Side-chain changes in a nanobody against an Aeromicrobium DUF4232 protein

The target was a DUF4232 domain-containing protein from Aeromicrobium. Its site combined strands and loops, with several prolines set among polar and charged residues.

Target sequence: MKTLPLVVAGALLLLTAGCSSHDASDPSVGSGRPSPTSTAPSSTTAPSTTGSSASATPTPTSSPSTSSAPTCTTADLRVTVRPDPNGAAAGSTFDDVLLRNTGGTTCLMTGWPGVSFVTGSQGRQVGAPAARQGTPAVVSLAPGASAEALLQVAEAGNFAPCTTTPVRGLRVYPPNQRDAVFVPLPTKACAQTSAQQLTVRPVVLRG

Starting nanobody (VHH): DVQLVESGGGLVQPGGSLRLSCAASESIFDIRYLAWYRQGPGEQRELVAVIPSDGSAYYADSVKGRFTISRDNAKNMVYLLMSNLRPEDTAVYYCNRYFGGPWGQGTQVTVSS

Here is the predicted structure of the unmutated complex.
């Protein structure tokens, strides 16, 4: 008695879905990080009981708010890339994308840098842009402080097809910025956007 | 598949200097990272220095300020200039790509007081 074989026939749908190309080809989702926590604000209990002797409306706490700090912009950031000394896995290496606040004031940063291989500072993108992984948090960068994002770089030999193409380095968009920085780093990249060579994690504060 | 061959090792007194060479079988211009590693007796192989294709250099703390890695893309060579050598620097030194590949024979460096 094997009713399981009929349920396994549903795997036919997975072959046509192209689910892998679904997420791999289009990392656009990372720009919108709807926190799933938006649903249940602190469940309110407002029994409109009269007779509260204290009208303690929860006034905004006077704790120092950093919500007034501006977003870090490309013009106020120095972007560099260096090898992560502890970052090797079979078939991949890890780089640190460093973003240093070179401005005079504290700024806020959250999310992922955009990262792509490019043929030069004015060159074309080669292959897929970095896919986003992990859960972002807000980073506050004082002047001179740095954020870092971990960049995983898969070896081109892990992919088929892969037409290896010379590139001159990386194009890096700081999180939520439209202006990029070119980071010279000659290498070879897979030309096919189906080869997801690059994966990036969210920025975190670095010492 | 690039082949990397180490040379230039030898016996040296403490405080001395030595330059190691790594000859590549093909162009290294767009090899993103090249590195020197070392393995002392009974020890695990450890990273010594990394040189990206942009020419900036990174060093293990134990050698920083004493060793200099460089690359000559025109000659397909990587170098490790070691100065102020210490007995603790005694090891077989290997040149490789940062994420691995076949290891060469290495070159022995012996610092003996």
């Amino acid at each position: 008695m094997k009713t399981l074989p009929l349920v396994v026939a549903g795997a036919l749908l997975l072959l046509t879905a192209g689910c892998s190309s679904h997420d791999a080809s289009d990392p656009s989702v990372g720009s919108g990080r709807p926190s799933p926590t938006s649903t249940a604000p602190s469940s309110t209990t407002a029994p409109s009981t009269t007779g509260s002797s204290a009208s303690a409306t929860p006034t905004p706490t006077s704790s120092p708010s950093t919500s007034s700090a501006p977003t870090c912009t490309t013009a106020d950031l120095r972007v560099t890339v260096r090898p992560d000394p502890n970052g090797a896995a079979a078939g991949s290496t890890f780089d640190d994308v460093l973003l240093r606040n070179t401005g005079g004031t504290t700024c806020l940063m959250t999310g992922w840098p955009g990262v792509s291989f490019v043929t030069g500072s004015q060159g074309r993108q080669v292959g897929a842009p970095a896919a986003r992984q992990g859960t972002p948090a807000v980073v506050s960068l004082a002047p001179g402080a740095s954020a870092e994002a971990l960049l995983q770089v898969a070896e081109a030999g892990n992919f088929a097809p892969c037409t290896t193409t010379p590139v001159r380095g990386l194009r890096v968009y700081p999180p939520n910025q439209r202006d990029a920085v070119f980071v010279p780093l000659p290498t070879k990249a897979c030309a096919q956007t189906s080869a997801q060579q690059l994966t990036v994690r969210p920025v975190v504060l670095r010492g | 598949d690039v082949q990397l061959v180490e040379s230039g090792g030898g016996l040296v007194q403490p405080g001395g200097s030595l330059r190691l060479s790594c000859a590549a079988s093909e162009s290294i211009f767009d090899i993103r990272y090249l590195a020197w590693y070392r393995q002392g007796p009974g020890e695990q192989r450890e990273l010594v220095a990394v040189i990206p294709s942009d020419g900036s250099a990174y060093y293990a703390d134990s050698v920083k300020g004493r060793f200099t890695i460089s690359r000559d893309n025109a000659k397909n060579m990587v170098y490790l200039l070691m100065s102020n050598l210490r007995p603790e620097d005694t090891a077989v030194y290997y040149c490789n790509r940062y994420f691995g590949g076949p290891w060469g024979q290495g070159t022995q460096v012996t610092v003996s007081s």

Numbering ran sequentially along each chain, without an antibody scheme. The site took in target residues between Val81 and Asp95, the stretch from Pro184 to Lys188, and Val153, Glu155, Pro166 and Val167. Nothing was measured: the structures were predicted, and every binding outcome was inferred from them. Each candidate was made from, and compared with, the best design so far, called the parent.

Candidate 1 changed aspartate 54 to leucine, tyrosine 98 to histidine and glycine 100 to aspartate. In CDR2, Asp54 had grazed target residues Pro184 to Pro186. In CDR3, Tyr98 had rested on target Pro83 and Thr93 and hydrogen-bonded to the Asp84 backbone, while Gly100 had no steady partner. Predicted binding was stronger, and this became the parent. Leu54 settled against Pro184 and Pro186, whereas His98 and Asp100 made only light contact. Leucine suits nonpolar proline rings, a plausible source of the gain, though no change was isolated.

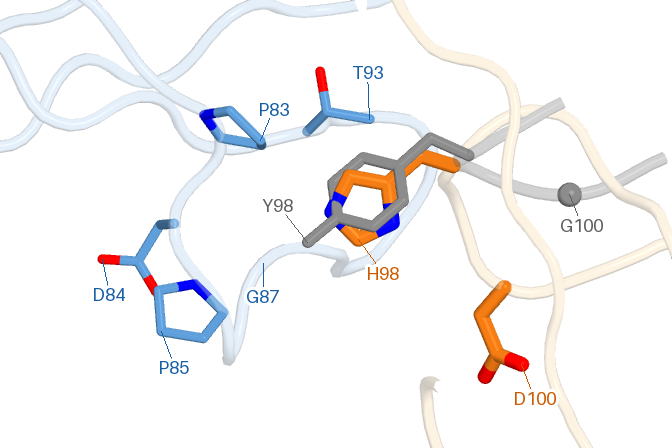
Tyrosine 98 to histidine and glycine 100 to aspartate near target Pro83, Asp84 and Thr93, with old side chains gray, new ones orange and target residues blue. The close-ups each come from a single predicted structure, whose polar contacts are dashed; a bond that most other predictions lack is treated as absent in the text.

Candidate 2 changed phenylalanine 99 to alanine, removing a CDR3 ring that lay against target Thr93 and Glu155. Predicted binding was about the same, and the parent stayed. Ala99 scarcely reached either residue, which suggested that the ring had contributed little overall.

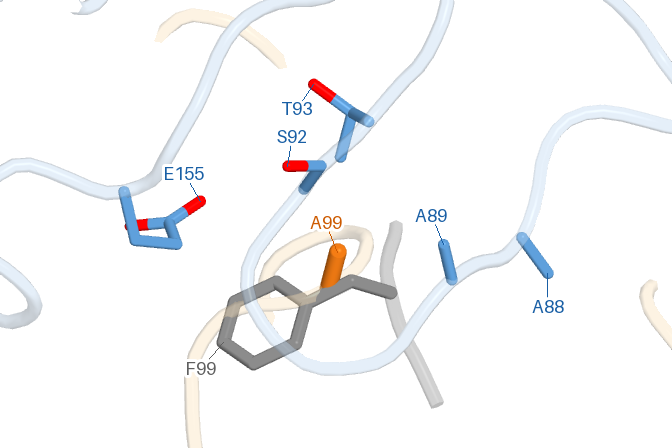
Phenylalanine 99 to alanine beside target Thr93 and Glu155.

Candidate 3 combined aspartate 30 to methionine, valine 50 to phenylalanine and histidine 98 to aspartate. Asp30, in CDR1, had touched target Thr187 and formed a salt bridge with Lys188. Val50, in CDR2, had met target Pro83, and His98 had brushed the area around Asp84. The model rated this candidate far less likely to bind and gave it no reliable pose. Crowding at Pro83, or repulsion between the new aspartate and target Asp84, may have contributed.

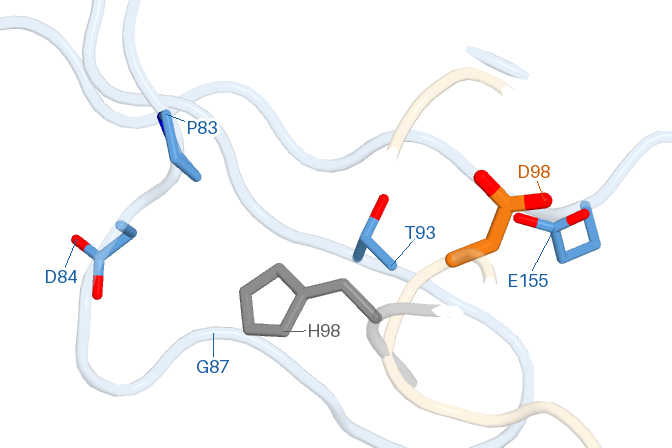
Histidine 98 to aspartate, overlaid on the parent's pose near target Pro83, Asp84 and Glu155.

Candidate 4 changed serine 53 to glycine. This CDR2 serine had sat against target Pro186 and hydrogen-bonded to its backbone. The modelled interaction got much weaker. Gly53 held no steady contact, and binder Asp30 lost its salt bridge to Lys188, although binder Phe29 now reached target Arg168. The serine probably anchored this edge of the interface, which glycine, flexible and without a hydroxyl, could not do.

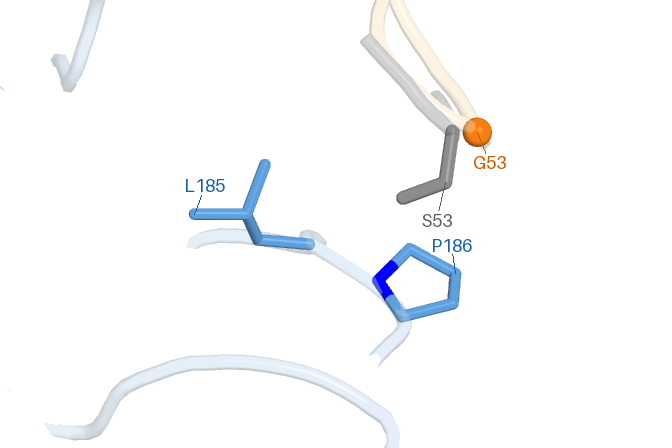
Serine 53 to glycine beside target Leu185 and Pro186.

Candidate 5 changed aspartate 30 to serine, arginine 32 to leucine and valine 50 to leucine. Asp30 had paired with target Lys188, and Val50 had touched Pro83. Arg32, in CDR1, had formed a salt bridge with target Asp95 and a hydrogen bond with Thr93 while lying along Val153, Leu185 and Thr187. Predicted binding was far weaker, with no dependable placement. Leucine can supply neither of arginine's polar interactions, a likely but unisolated cause.

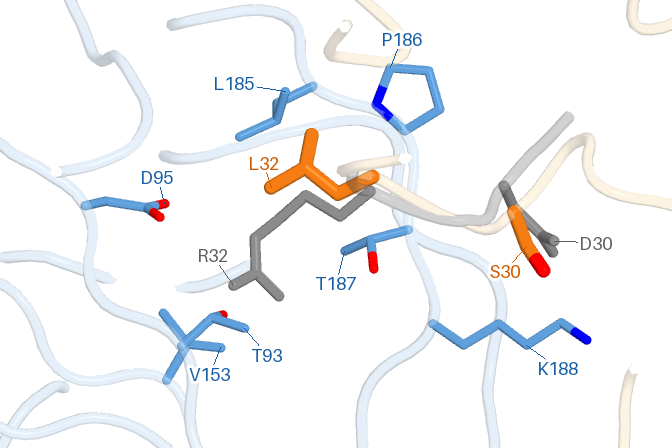
Arginine 32 to leucine and aspartate 30 to serine, overlaid on the parent's pose near target Thr93, Asp95 and Lys188.

Candidate 6 changed only valine 50 to tyrosine, at the contact with target Pro83. This was predicted to weaken binding. Tyr50 still met Pro83, binder Asp30 gained a backbone hydrogen bond to target Thr187, and binder Asp100 settled against target Ala88. These contacts did not explain the decline; perhaps the larger ring fitted less comfortably.

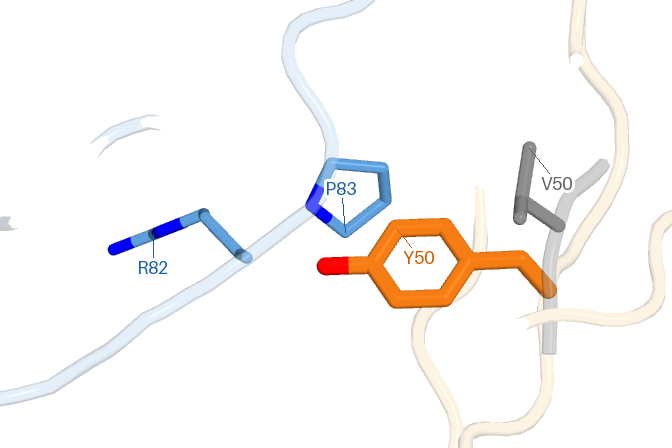
Valine 50 to tyrosine beside target Arg82 and Pro83.

Candidate 7 changed phenylalanine 29 to proline and tyrosine 33 to leucine, both in CDR1. Phe29 had only grazed target Pro186, while Tyr33 had lain against Pro83 and Asp95 and hydrogen-bonded to the latter. The modelled interaction got much weaker, and the pose was uncertain. Leucine lacks tyrosine's ring and hydroxyl, and proline restricts the backbone, so either change could have been responsible.

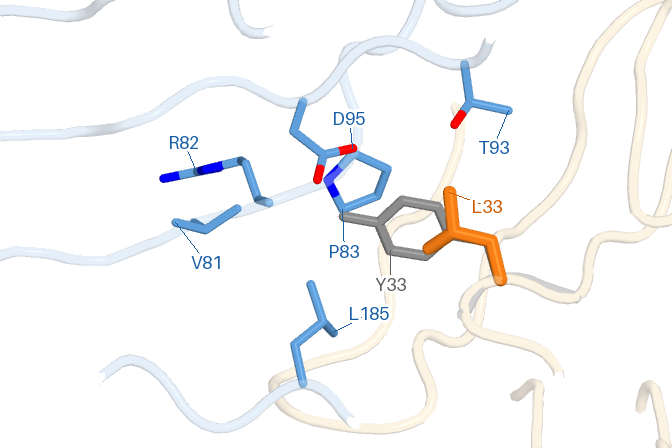
Tyrosine 33 to leucine, overlaid on the parent's pose near target Pro83 and Asp95.

Candidate 8 carried phenylalanine 29 to leucine, aspartate 30 to asparagine and tyrosine 58 to leucine. On the target, Phe29 had brushed Pro186, Asp30 had paired with Lys188, and Tyr58 of CDR2 had covered Pro85. By the model, binding was far less likely, and no clear arrangement emerged. Losing a charge pair together with an aromatic face against proline might account for this.

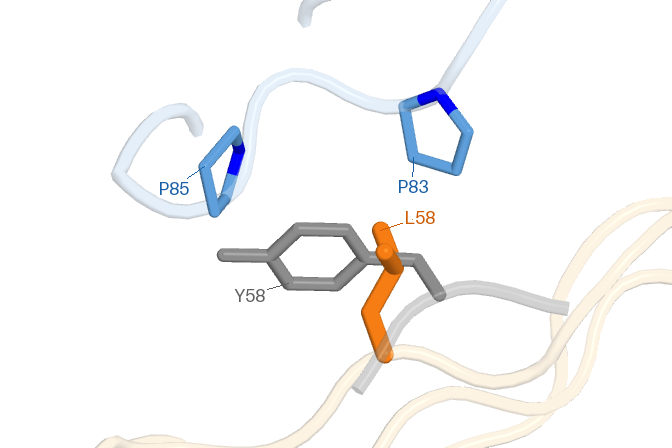
Tyrosine 58 to leucine near target Pro83 and Pro85.

Candidate 9 changed phenylalanine 29 to serine, leucine 54 to aspartate and histidine 98 to tyrosine. Leu54 had rested on target Pro184 and Pro186, while Phe29 and His98 had made glancing contacts. Predicted binding was much weaker, with no trustworthy pose. Asp54 and Tyr98 had both been accommodated in the starting complex, so beyond the lost leucine contact, Phe29 may have mattered, possibly by shaping CDR1.

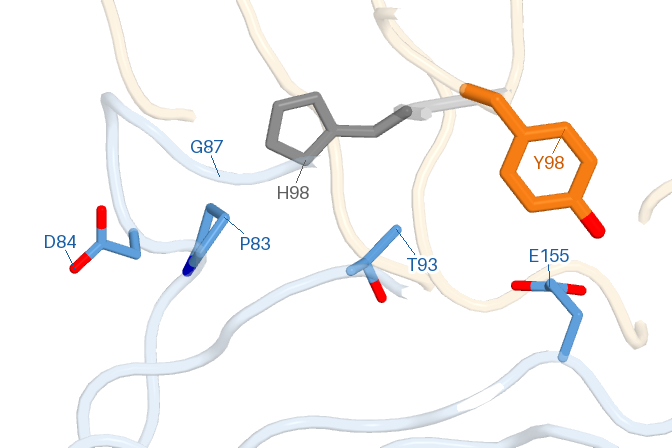
Histidine 98 to tyrosine, overlaid on the parent's pose near target Pro83, Asp84 and Thr93.

Candidate 10 changed proline 52 to lysine, leucine 54 to aspartate and glycine 101 to serine. In CDR2, Pro52 had skimmed target Leu185 and Leu54 had covered the prolines on either side of it; Gly101, in CDR3, had no regular partner. Together the changes were predicted to weaken binding greatly, and the model could not place the nanobody reliably. Charges facing a nonpolar patch, or a looser CDR2, were possible reasons.

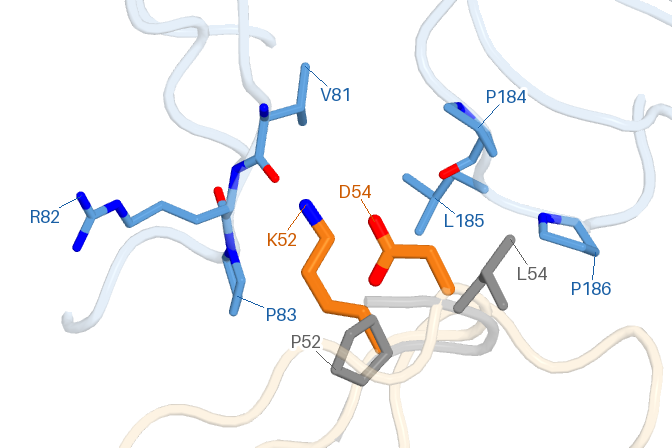
Proline 52 to lysine and leucine 54 to aspartate, overlaid on the parent's pose near target Pro184, Leu185 and Pro186.

Candidate 11 combined tyrosine 33 to aspartate, proline 52 to leucine and tyrosine 58 to valine. Tyr33 had engaged target Pro83 and Asp95, Pro52 had grazed Leu185, and Tyr58 had lain on Pro85. The modelled interaction got far weaker and had no settled geometry. Aspartate would be expected to repel Asp95, though that could not be separated from the loss of the rings.

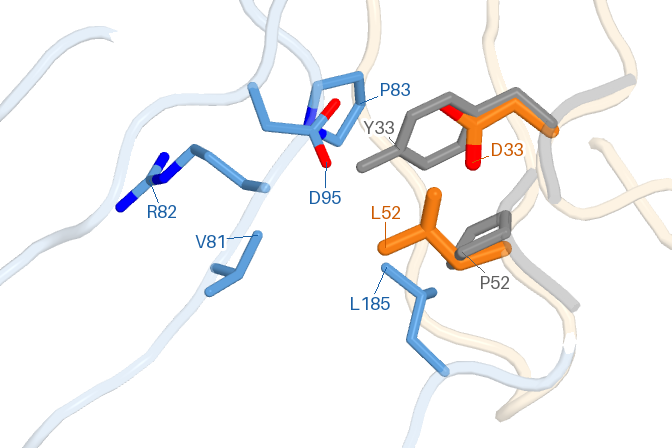
Tyrosine 33 to aspartate and proline 52 to leucine, overlaid on the parent's pose near target Pro83, Asp95 and Leu185.

Candidate 12 changed phenylalanine 99 to isoleucine, at the contact with target Thr93 and Glu155. Predicted binding was stronger, and this became the parent. Ile99 kept those partners. Binder His98 gained a hydrogen bond to the target's Asp84 backbone, binder Asp100 bonded backbone to backbone with Ala89, and framework Leu47 met target Pro85. Since alanine had made little difference here, the branched side chain probably helped by seating CDR3 better.

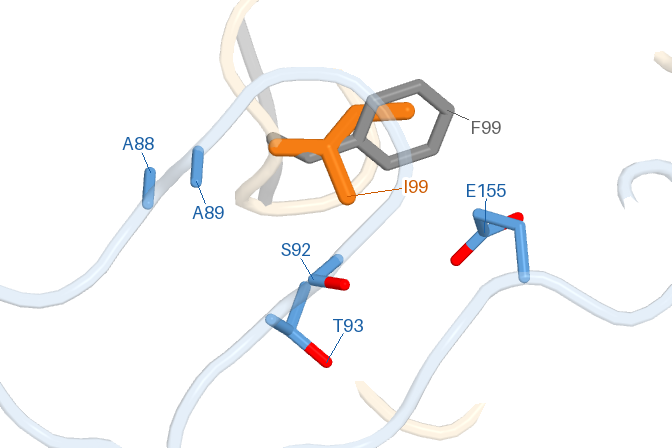
Phenylalanine 99 to isoleucine near target Ala89, Thr93 and Glu155.

Candidate 13 changed tyrosine 33 to phenylalanine, tyrosine 58 to histidine and aspartate 100 to glycine. Tyr33 had hydrogen-bonded to target Asp95, Tyr58 had covered Pro85, and Asp100 had held the Ala89 backbone. The result was far less likely to bind, by the model. Phe33 kept the ring contacts without the hydrogen bond, His58 and Gly100 hardly reached the target, and binder Ile99 left Glu155. The missing hydrogen bonds and thinner packing may all have contributed.

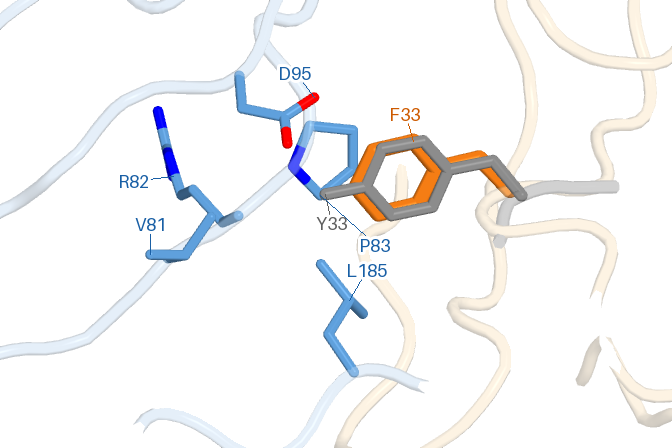
Tyrosine 33 to phenylalanine among target Pro83, Asp95 and Leu185.

Candidate 14 paired tyrosine 33 to phenylalanine with leucine 54 to lysine. Tyr33 had touched target Pro83 and Leu185 and bonded to Asp95, while Leu54 had spanned Pro184 and Pro186. Predicted binding was much weaker, and no convincing pose was found. This again hinted at a role for the tyrosine hydroxyl, although a charge beside the prolines could also have been costly.

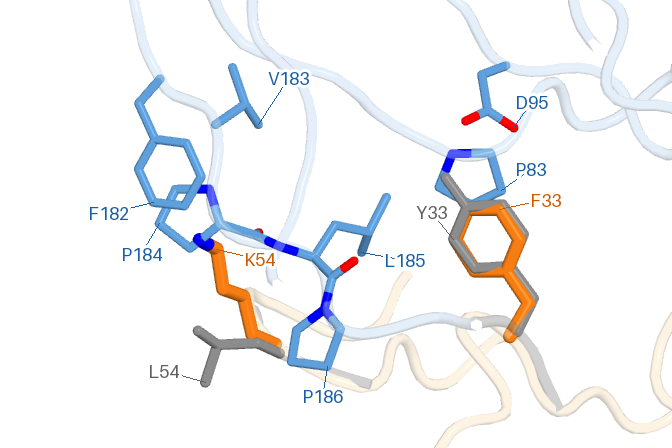
Tyrosine 33 to phenylalanine and leucine 54 to lysine, overlaid on the parent's pose near target Asp95, Pro184 and Pro186.

Candidate 15 changed aspartate 30 to leucine and arginine 32 to lysine. The old residues had formed salt bridges with target Lys188 and Asp95, respectively. The modelled interaction got stronger, and this became the parent. Leu30 gave up its bridge but lay against Pro166 and Pro186 as well as Thr187 and Lys188. Lys32 kept the Asp95 bridge and the Thr93 hydrogen bond, though not the Val153 contact. Binder Tyr33 drew away from Leu185, and Ile99 from Thr93 and Glu155. Broader nonpolar contact at position 30 may have outweighed these losses, but neither change was tried alone.

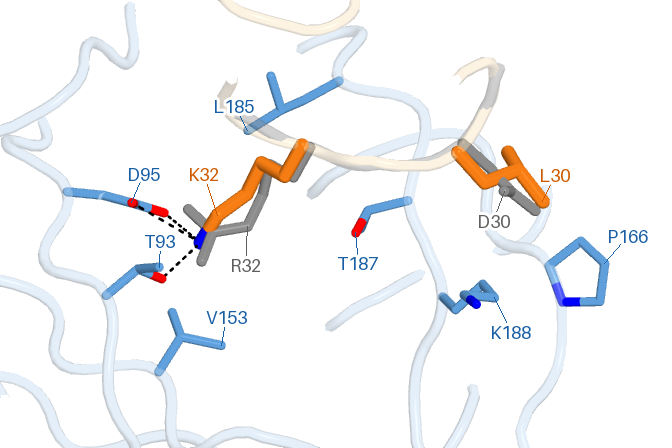
Arginine 32 to lysine and aspartate 30 to leucine near target Thr93, Asp95, Pro166 and Lys188.

Candidate 16 changed leucine 30 to glycine, leucine 54 to aspartate and aspartate 100 to glycine. Between them the leucines had covered target Pro166, Pro184 and Pro186, and Asp100 had bonded to Ala89. This was predicted to weaken binding sharply. The replacements made only faint contact, although binder Tyr58 gained target Arg82 and Pro83. Uncovering the prolines and losing the backbone bond were the likely causes.

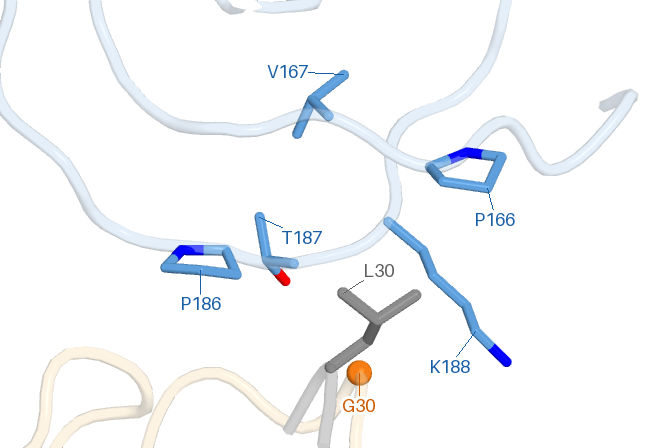
Leucine 30 to glycine near target Pro166, Pro186 and Lys188.

Candidate 17 changed arginine 97 to asparagine in CDR3, where the arginine had formed a salt bridge with target Glu155. Predicted binding was weaker. Asn97 merely brushed target Thr93, and binder Asp100 lost its backbone bond to Ala89. The long, positive side chain had probably both paired with the glutamate and steadied the loop.

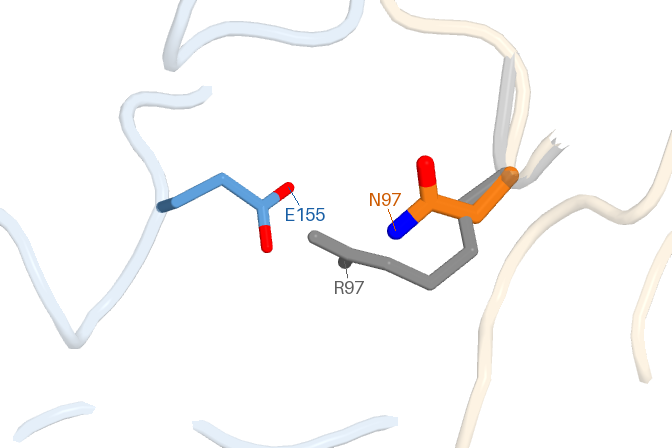
Arginine 97 to asparagine beside target Glu155.

Candidate 15 was the best design overall, with a confidently modelled interface and far stronger predicted binding than the start. It carried Leu54, His98 and Asp100 from candidate 1, Ile99 from candidate 12, and its own Leu30 and Lys32.

Final nanobody: DVQLVESGGGLVQPGGSLRLSCAASESIFLIKYLAWYRQGPGEQRELVAVIPSLGSAYYADSVKGRFTISRDNAKNMVYLLMSNLRPEDTAVYYCNRHIDGPWGQGTQVTVSS

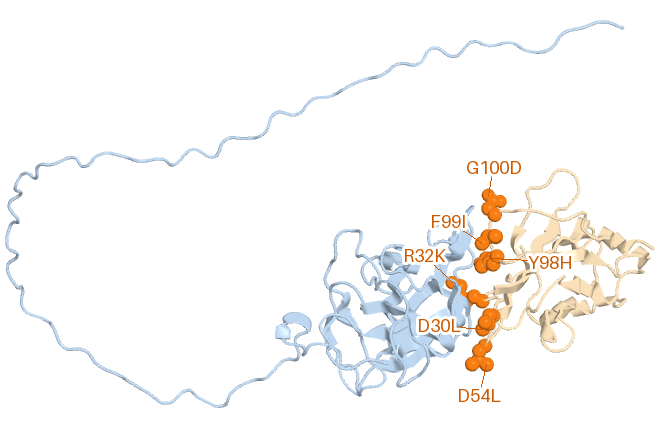
The whole final complex, with the target pale blue, the binder pale orange and side chains that differ from the start as orange spheres.

Against this target, the predictions favored nonpolar cover for the prolines, held in place by polar anchors. Binder Leu30 and Leu54 covered target Pro166, Pro184 and Pro186, compact Val50 met Pro83, and Leu47 and Tyr58 met Pro85. Target Asp95 was best served by a positive side chain at binder position 32 and a tyrosine at 33, though that evidence came from combined changes. Single changes supported Ser53 for its bond to the target's Pro186 backbone, Arg97 opposite target Glu155, and Ile99, which seemed to help binder His98 and Asp100 reach the target backbone at Asp84 and Ala89.

The predictions disfavored glycine at binder position 53, tyrosine at 50 and asparagine at 97. They also went against every combination that put a charge at 54, removed the charge at 32, or replaced Tyr33, Tyr58, Phe29 or Pro52.